Designing a minibinder against a Bacteriovorax histidine kinase domain

Target sequence: MSTEENLISKSSLTEKNRELQRELDSARALIKKYEGIIADLQAENSSNLKKFSHDLASPLQILSMTIESLQDRAPEFSTTLDRMKRSTDNMIEIINSIRKLQKAMPATPSKELKVV

Starting binder, 63 residues: NDPDDWESPAFIAALLGLIGAVTGKSPETRKKMLREAIEILEKEDDPFAQEIKELLKYVLERI

Co-folded model of the target and the binder:
Amino acid sequence: MSTEENLISKSSLTEKNRELQRELDSARALIKKYEGIIADLQAENSSNLKKFSHDLASPLQILSMTIESLQDRAPEFSTTLDRMKRSTDNMIEIINSIRKLQKAMPATPSKELKVV
Amino acid sequence: NDPDDWESPAFIAALLGLIGAVTGKSPETRKKMLREAIEILEKEDDPFAQEIKELLKYVLERI
Repeated sequence: MSTEENLISKSSLTEKNRELQRELDSARALIKKYEGIIADLQAENSSNLKKFSHDLASPLQILSMTIESLQDRAPEFSTTLDRMKRSTDNMIEIINSIRKLQKAMPATPSKELKVV
Repeated sequence: NDPDDWESPAFIAALLGLIGAVTGKSPETRKKMLREAIEILEKEDDPFAQEIKELLKYVLERI
């Protein structure tokens, strides 16, 4: 194999290596962009859930107290009121569990994902 | 057997009607919110919705 053919072959491999490196860099940049988007969506979701659980707590407490008042004043509706009370209390318990979970979860940025 | 009542249109109507009856700024507003909830419940075929409708009529007559 002549020296000129060796230099052309090595130059061609060098150019292919640079092409592959650019493609790898582009893929890494895309992954980092998606990691950023995922982290932003997770933070927004957590913020929305916290606002939702806080804003529902007061109306549900008012409803629970109203049902209790009606249980005393309208015993002829006791079966209906008992069912409404159980459903209302179940919703309050769910909201409280969500709020407890939010207090236990640290605000953690998404870790960089490794490409396999 | 866990109640999924919070997903029910009838329970949501009951929630809004009762909260409106307690928190409404005027007696007429409180009555209007109960009447609107009753109207929604009249369109439901669910037996629970009909029981709630009768409860809301009871409340409406007393405010």

The target is a Bacteriovorax protein containing a histidine kinase dimerisation/phosphoacceptor domain. The site spans two helical stretches and the loop between them. Target I62, L63, L70, F77, L81, M84 and M91 offer a hydrophobic surface, alongside polar T66, R73, T80, R83 and S87. The binder meets it with its opening loop and helices 1 and 3.

All structures and binding effects here are predicted by computer, and none is measured. Each round mutates the parent, the best design so far.

Round 1. With A14P, computed binding goes down. Binder A14, in helix 1, only grazes target M84, yet the variant cannot be placed reliably on the target. Proline lacks the backbone NH that a helix needs, so it probably distorts helix 1. The parent stays.

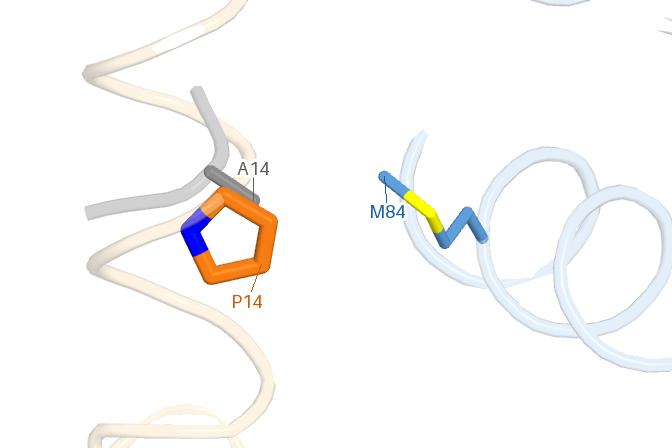
A14P near target M84, with the old side chain gray, the new one orange and target residues blue. These views use one predicted model apiece and draw its polar contacts as dashes; some don't hold up in repeat predictions, and the text doesn't count them.

Round 2. W6R and Y58W leave computed binding about level, and neither is kept. In the binder's opening loop, arginine gives up W6's contact with target M91. In helix 3, tryptophan lies against target R73, A74 and F77 but loses Y58's hydrogen bond to the R73 backbone. Both losses may be tolerable, or the effects may offset each other.

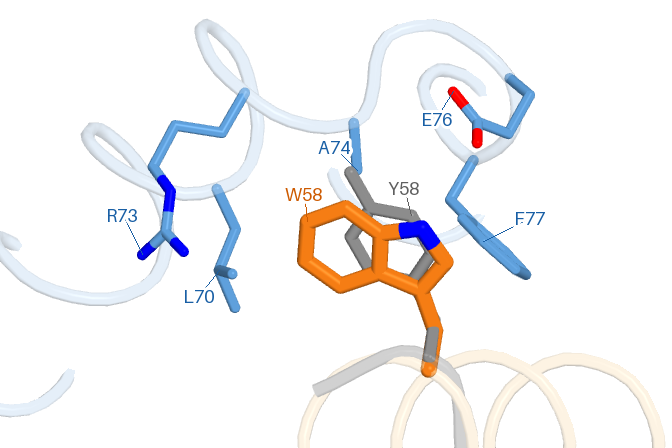
Y58W with target L70, R73, A74, E76 and F77.

Round 3. D5L, L15V and T23F send computed binding down, and are dropped. No dependable bound structure emerges. Leucine cannot reproduce binder D5's salt bridge to target R83 or its hydrogen bond to S87. In helix 1, valine shortens the side chain meeting target L63, while phenylalanine adds bulk beside I62. Any of these could be responsible.

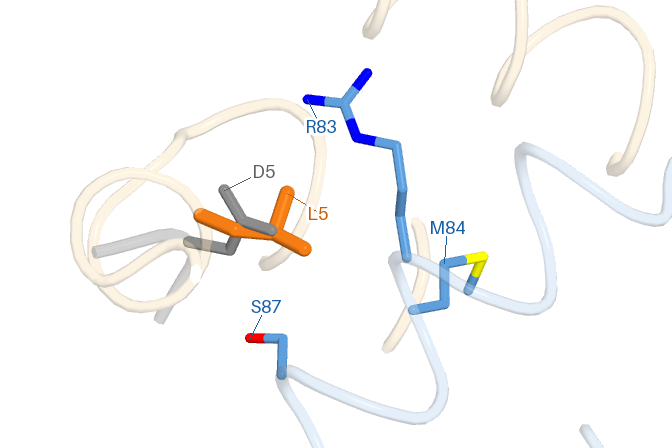
D5L with target R83, M84 and S87.

Round 4. With L15M, computed binding goes up, and the variant becomes the parent. Both side chains rest against target L63 from helix 1, so the contacts alone do not explain the gain. The longer, more flexible methionine may fit this hydrophobic surface more closely.

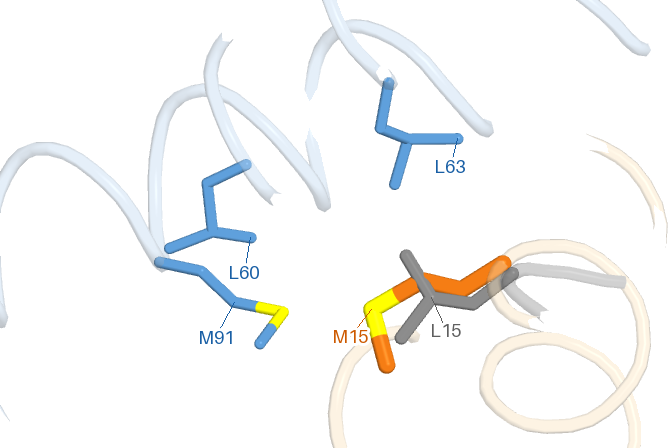
L15M with target L60, L63 and M91.

Round 5. F11L, F48I and Y58L take computed binding sharply down, so the parent stands. In the parent, F11 in helix 1 covers target M84, S87, T88 and M91. From helix 3, F48 meets target T80 and R83, and Y58 meets R73, A74 and F77. The variant's placement is uncertain. Its side chains remain hydrophobic but may be too small to replace the rings.

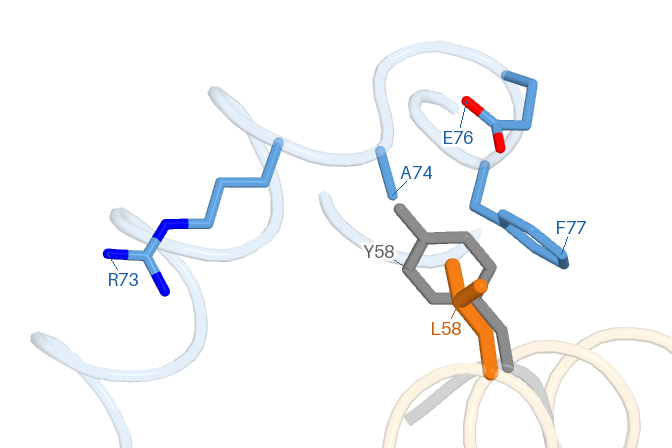
Y58L with target R73, A74, E76 and F77.

Round 6. After W6F, M15L and I19T, computed binding goes down, and the set is discarded. Binder F6 still reaches target M91 and I94, and L15 still meets L63. In helix 1, however, I19's contact with target P59 gives way to threonine's glancing touches on P59, I62 and L63. Undoing round 4 probably costs something, and the smaller, polar threonine may add to it.

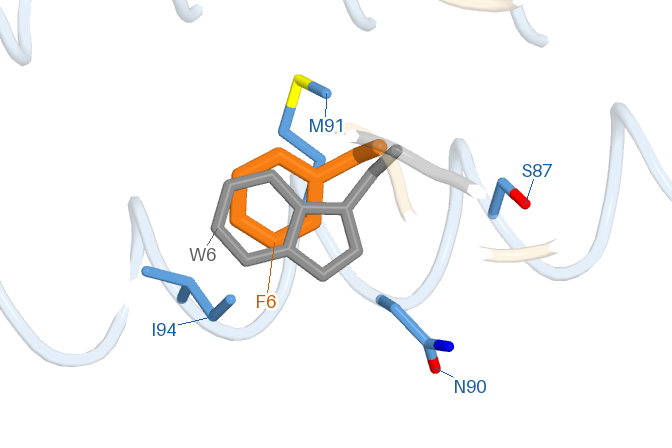
W6F with target S87, N90, M91 and I94.

Round 7. F48W, E51V and E54W drive computed binding far down, and none is kept. All lie in helix 3, where F48 meets target T80 and R83, E51 hydrogen-bonds to T80, and E54 leans on F77. Valine cannot make that bond, and the tryptophans may crowd the interface, but the predicted complex is too uncertain to tell.

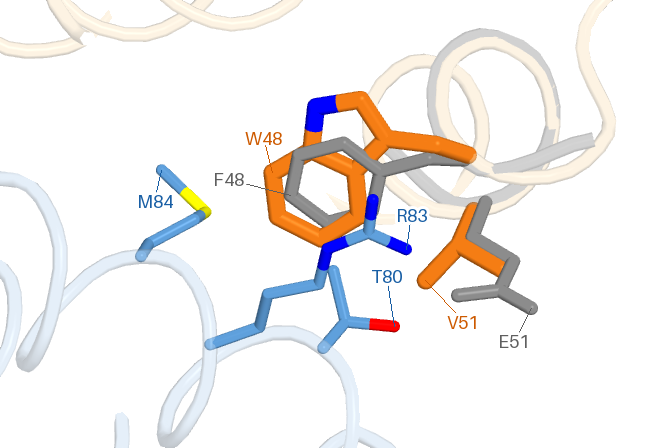
F48W and E51V near target T80, R83 and M84, with the variant laid onto the parent's pose.

Round 8. L18I leaves computed binding essentially unchanged, and the parent stays. From helix 1, leucine reaches target L63, T66 and L70, whereas isoleucine keeps only L63 and T66. The L70 contact seems dispensable when a similar hydrophobic side chain fills the position.

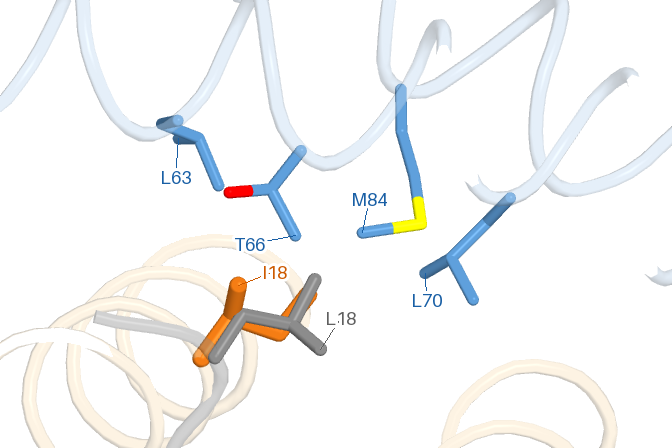
L18I with target L63, T66, L70 and M84.

Round 9. With E51Q, E54S and Y58K, computed binding goes down steeply, and the parent is retained. These helix 3 positions normally engage target T80, F77 and the stretch around R73, but the variant finds no convincing fit. Glutamine can still hydrogen-bond, so a likelier cause is replacing a ring with a positive charge near target R73, although this is not isolated.

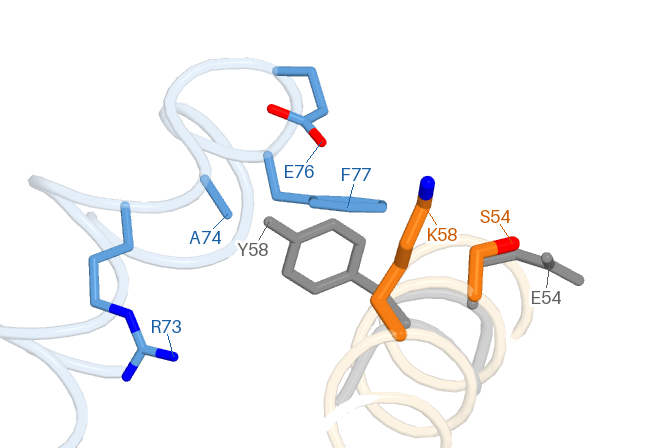
Y58K and E54S with target R73, A74, E76 and F77.

Round 10. N1S, V22E and E42D bring computed binding up, and all are carried forward. Binder position 1, at the chain's start, and position 42, in helix 2, make no lasting contact before or after. In helix 1, V22 meets target I62 and T66, while glutamate keeps only I62. The contacts offer no explanation for the gain.

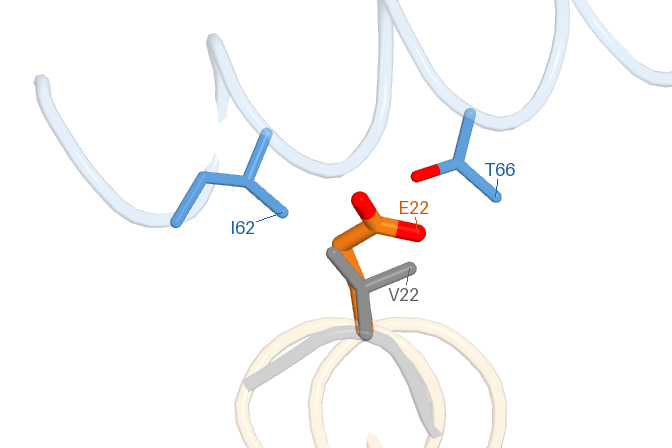
V22E with target I62 and T66.

Round 11. Under D4S, F11L and L55Q, computed binding goes a long way down, and all are dropped. The binding mode becomes uncertain. Binder D4, in the loop, has no regular partner, but F11 covers target M84, S87 and M91, and L55 in helix 3 sits against F77, L81 and M84. Shrinking F11 and making L55 polar could each weaken the hydrophobic contact.

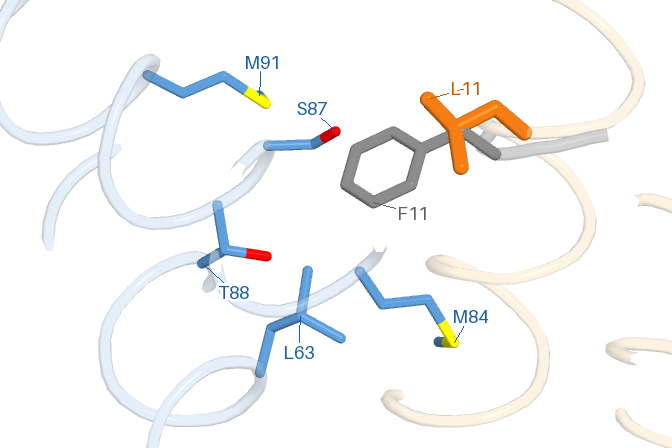
F11L near target L63, M84, S87, T88 and M91, with the variant laid onto the parent's pose.

Round 12. With L18F, computed binding goes down, so leucine stays. The ring keeps target L63, T66 and L70 and adds M84, while binder P3 picks up R83. Binder L55, though, loses M84. Given that isoleucine is tolerated, the larger ring may be displacing a useful neighbour: extra contacts need not mean a better fit.

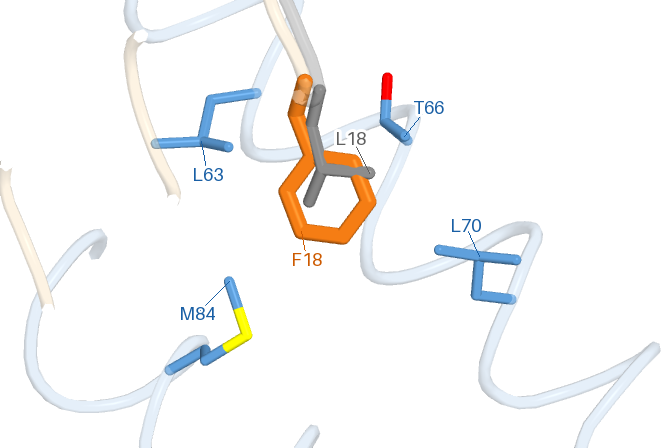
L18F with target L63, T66, L70 and M84.

Round 13. F48L moves computed binding down, and is not kept. Phenylalanine lies against target T80 and R83, which leucine only brushes, and binder L55 again loses M84. A flat ring probably covers the threonine and arginine's long side chain better, and may steady helix 3.

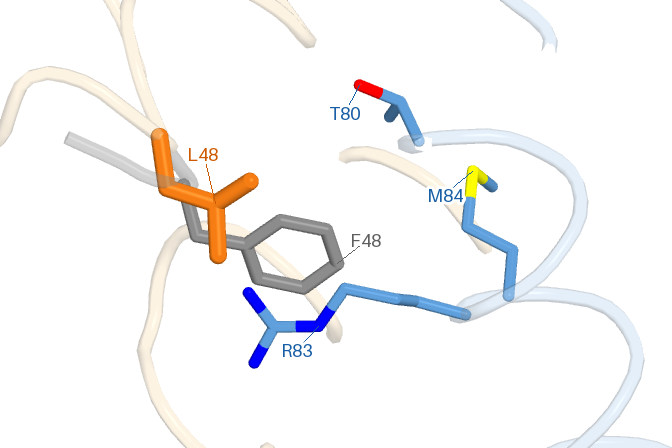
F48L with target T80, R83 and M84.

Round 14. After D5E, computed binding holds about steady, and the parent keeps aspartate. Both acids form a salt bridge from the loop to target R83, and glutamate also lies along that side chain. Retaining the charge appears to matter more than its reach.

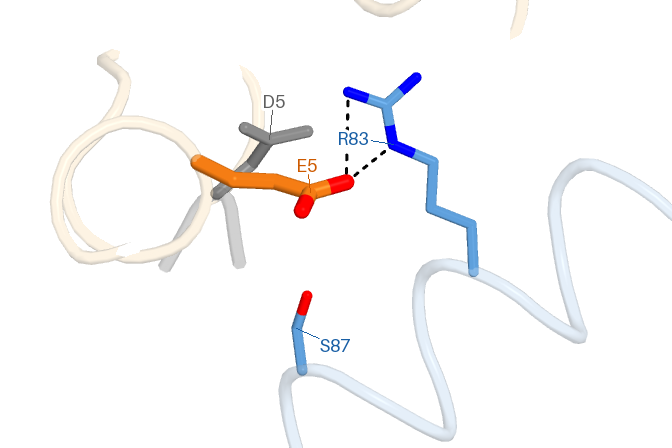
D5E with target R83 and S87.

Round 15. With S8N and E54A, computed binding goes up, giving a new parent. Binder position 8, in the loop, stays clear of the target, and A54 only skims target F77, which E54 leaned on. Elsewhere, binder D2 gains a salt bridge to target R86, D5 settles against S87 and W6 reaches L60, while L18 loses T66. A better seated loop may explain the gain, but neither mutation can be credited alone.

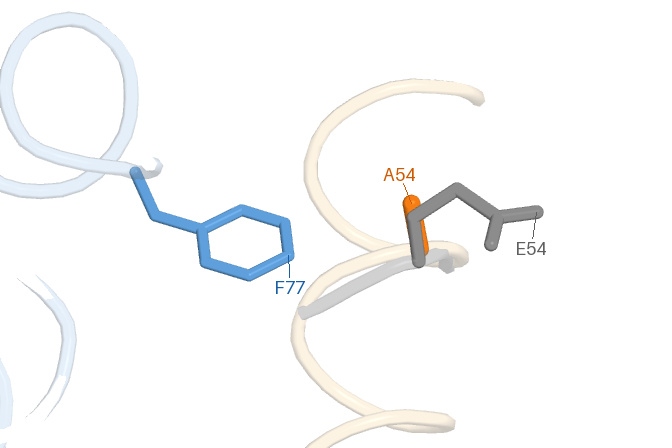
E54A with target F77.

Round 16. D2W and W6V push computed binding down, and both are discarded. Binder D2 forms salt bridges with target R83 and R86 and a backbone hydrogen bond to S87, whereas W2 moves to M91 and I94. Binder W6 covers target L60, L63, S87 and M91 and hydrogen-bonds to the S87 backbone, but valine keeps only M91. Binder P3 and F11 gain contacts, while M15 and L55 lose target M84. The rearranged loop apparently fails to make up these losses.

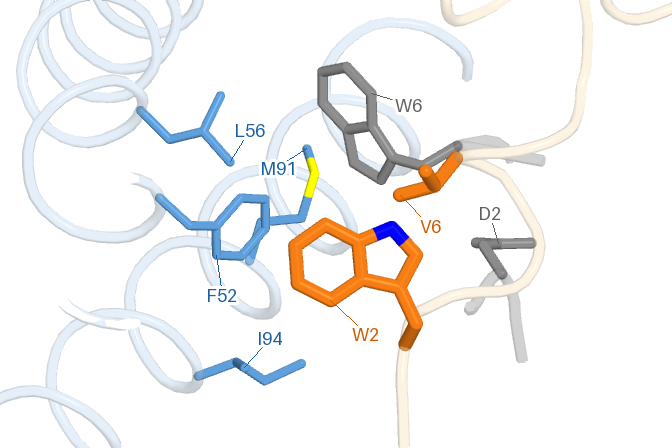
D2W and W6V near target F52, L56, M91 and I94, with the old binder laid onto the new pose.

Round 17. With D2P, M33A and A49L, computed binding goes up, and all three enter the parent. Proline gives up D2's salt bridges and hydrogen bond, so these are evidently not essential. Binder positions 33, in helix 2, and 49, in helix 3, have no consistent target partner either way. Binder F48 and I52 now reach target M84, suggesting an indirect benefit from a shift in helix 3.

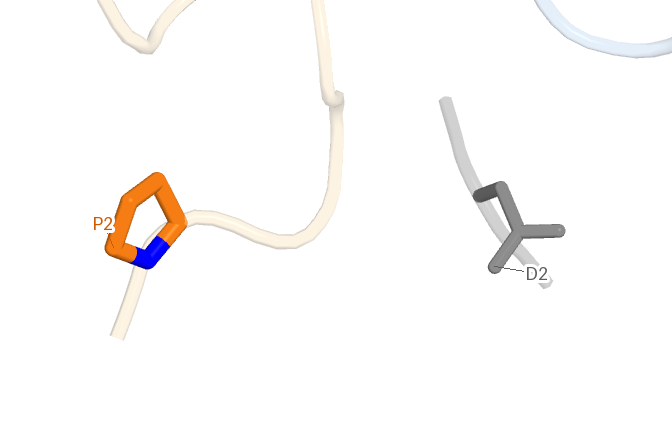
D2P, with the old binder laid onto the new pose and no target residue close enough to draw.

Round 18. L16A, A54E and Y58W make little difference to computed binding, and the parent stays. Binder position 16, in helix 1, does not engage the target, and either residue at 54 meets target F77. W58 again covers R73, A74 and F77 without the hydrogen bond. Restoring E54 at no evident cost is further reason not to credit alanine for round 15.

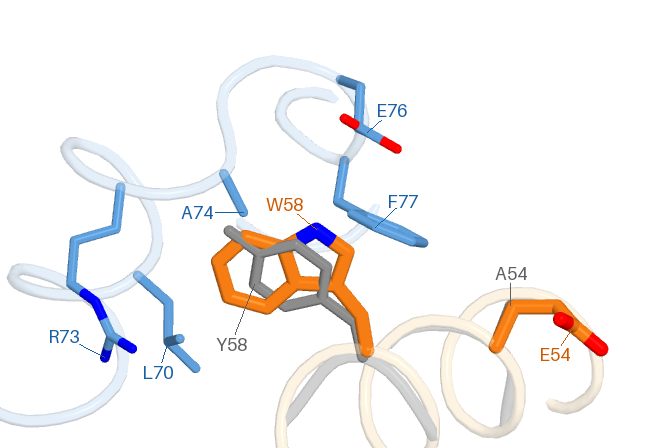
Y58W and A54E with target L70, R73, A74, E76 and F77.

Round 19. With L55E, computed binding goes sharply down, and leucine is retained. Binder L55 nestles among target F77, L81 and M84, and the variant has no reliable bound arrangement. Burying a charged group among hydrophobic residues is probably costly, which also fits the outcome with glutamine in round 11.

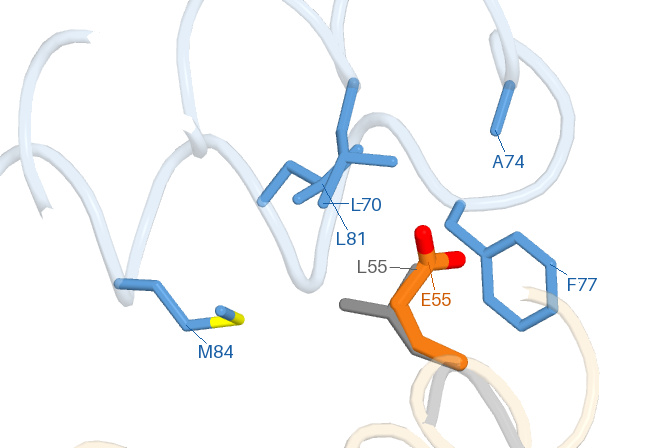
L55E near target L70, A74, F77, L81 and M84, with the variant laid onto the parent's pose.

The best design comes from round 17 and carries N1S, D2P, S8N, L15M, V22E, M33A, E42D, A49L and E54A. Its computed binding is far above the starting design's, and its interface is predicted with confidence.

Final binder: SPPDDWENPAFIAAMLGLIGAETGKSPETRKKALREAIEILDKEDDPFLQEIKALLKYVLERI

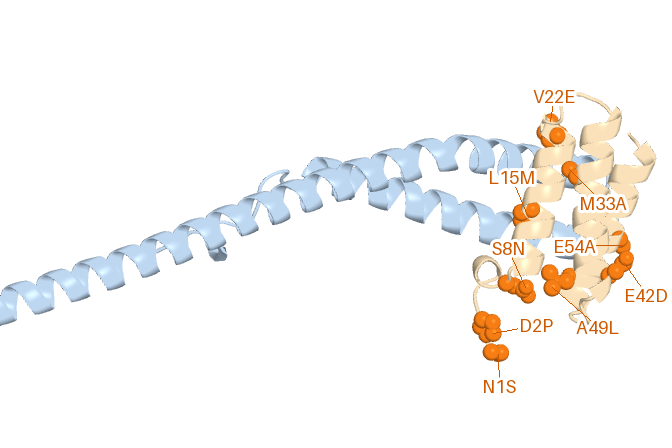
The final complex, with the target pale blue, the binder pale orange and side chains that differ from the start as orange spheres.

For this target, the predictions favor a closely fitted hydrophobic face. The clearest evidence supports binder L55 against target F77, L81 and M84, the F48 ring over T80, R83 and M84, and M15 against L63 and M84. Binder position 18 suits leucine or isoleucine beside target L63, while I19, I52 and V59 extend the face.

At the edges, the predictions favor aspartate or glutamate at binder position 5, facing target R83, and tyrosine or tryptophan at 58, over A74 and F77. Keeping binder F11, W6 and E51 is prudent, though they were changed only alongside other residues, and W6R came with no net loss. Binder position 54 accepts alanine or glutamate.

The predictions argue against proline at binder position 14, phenylalanine at 18, leucine at 48 and a charged or probably any polar side chain at 55.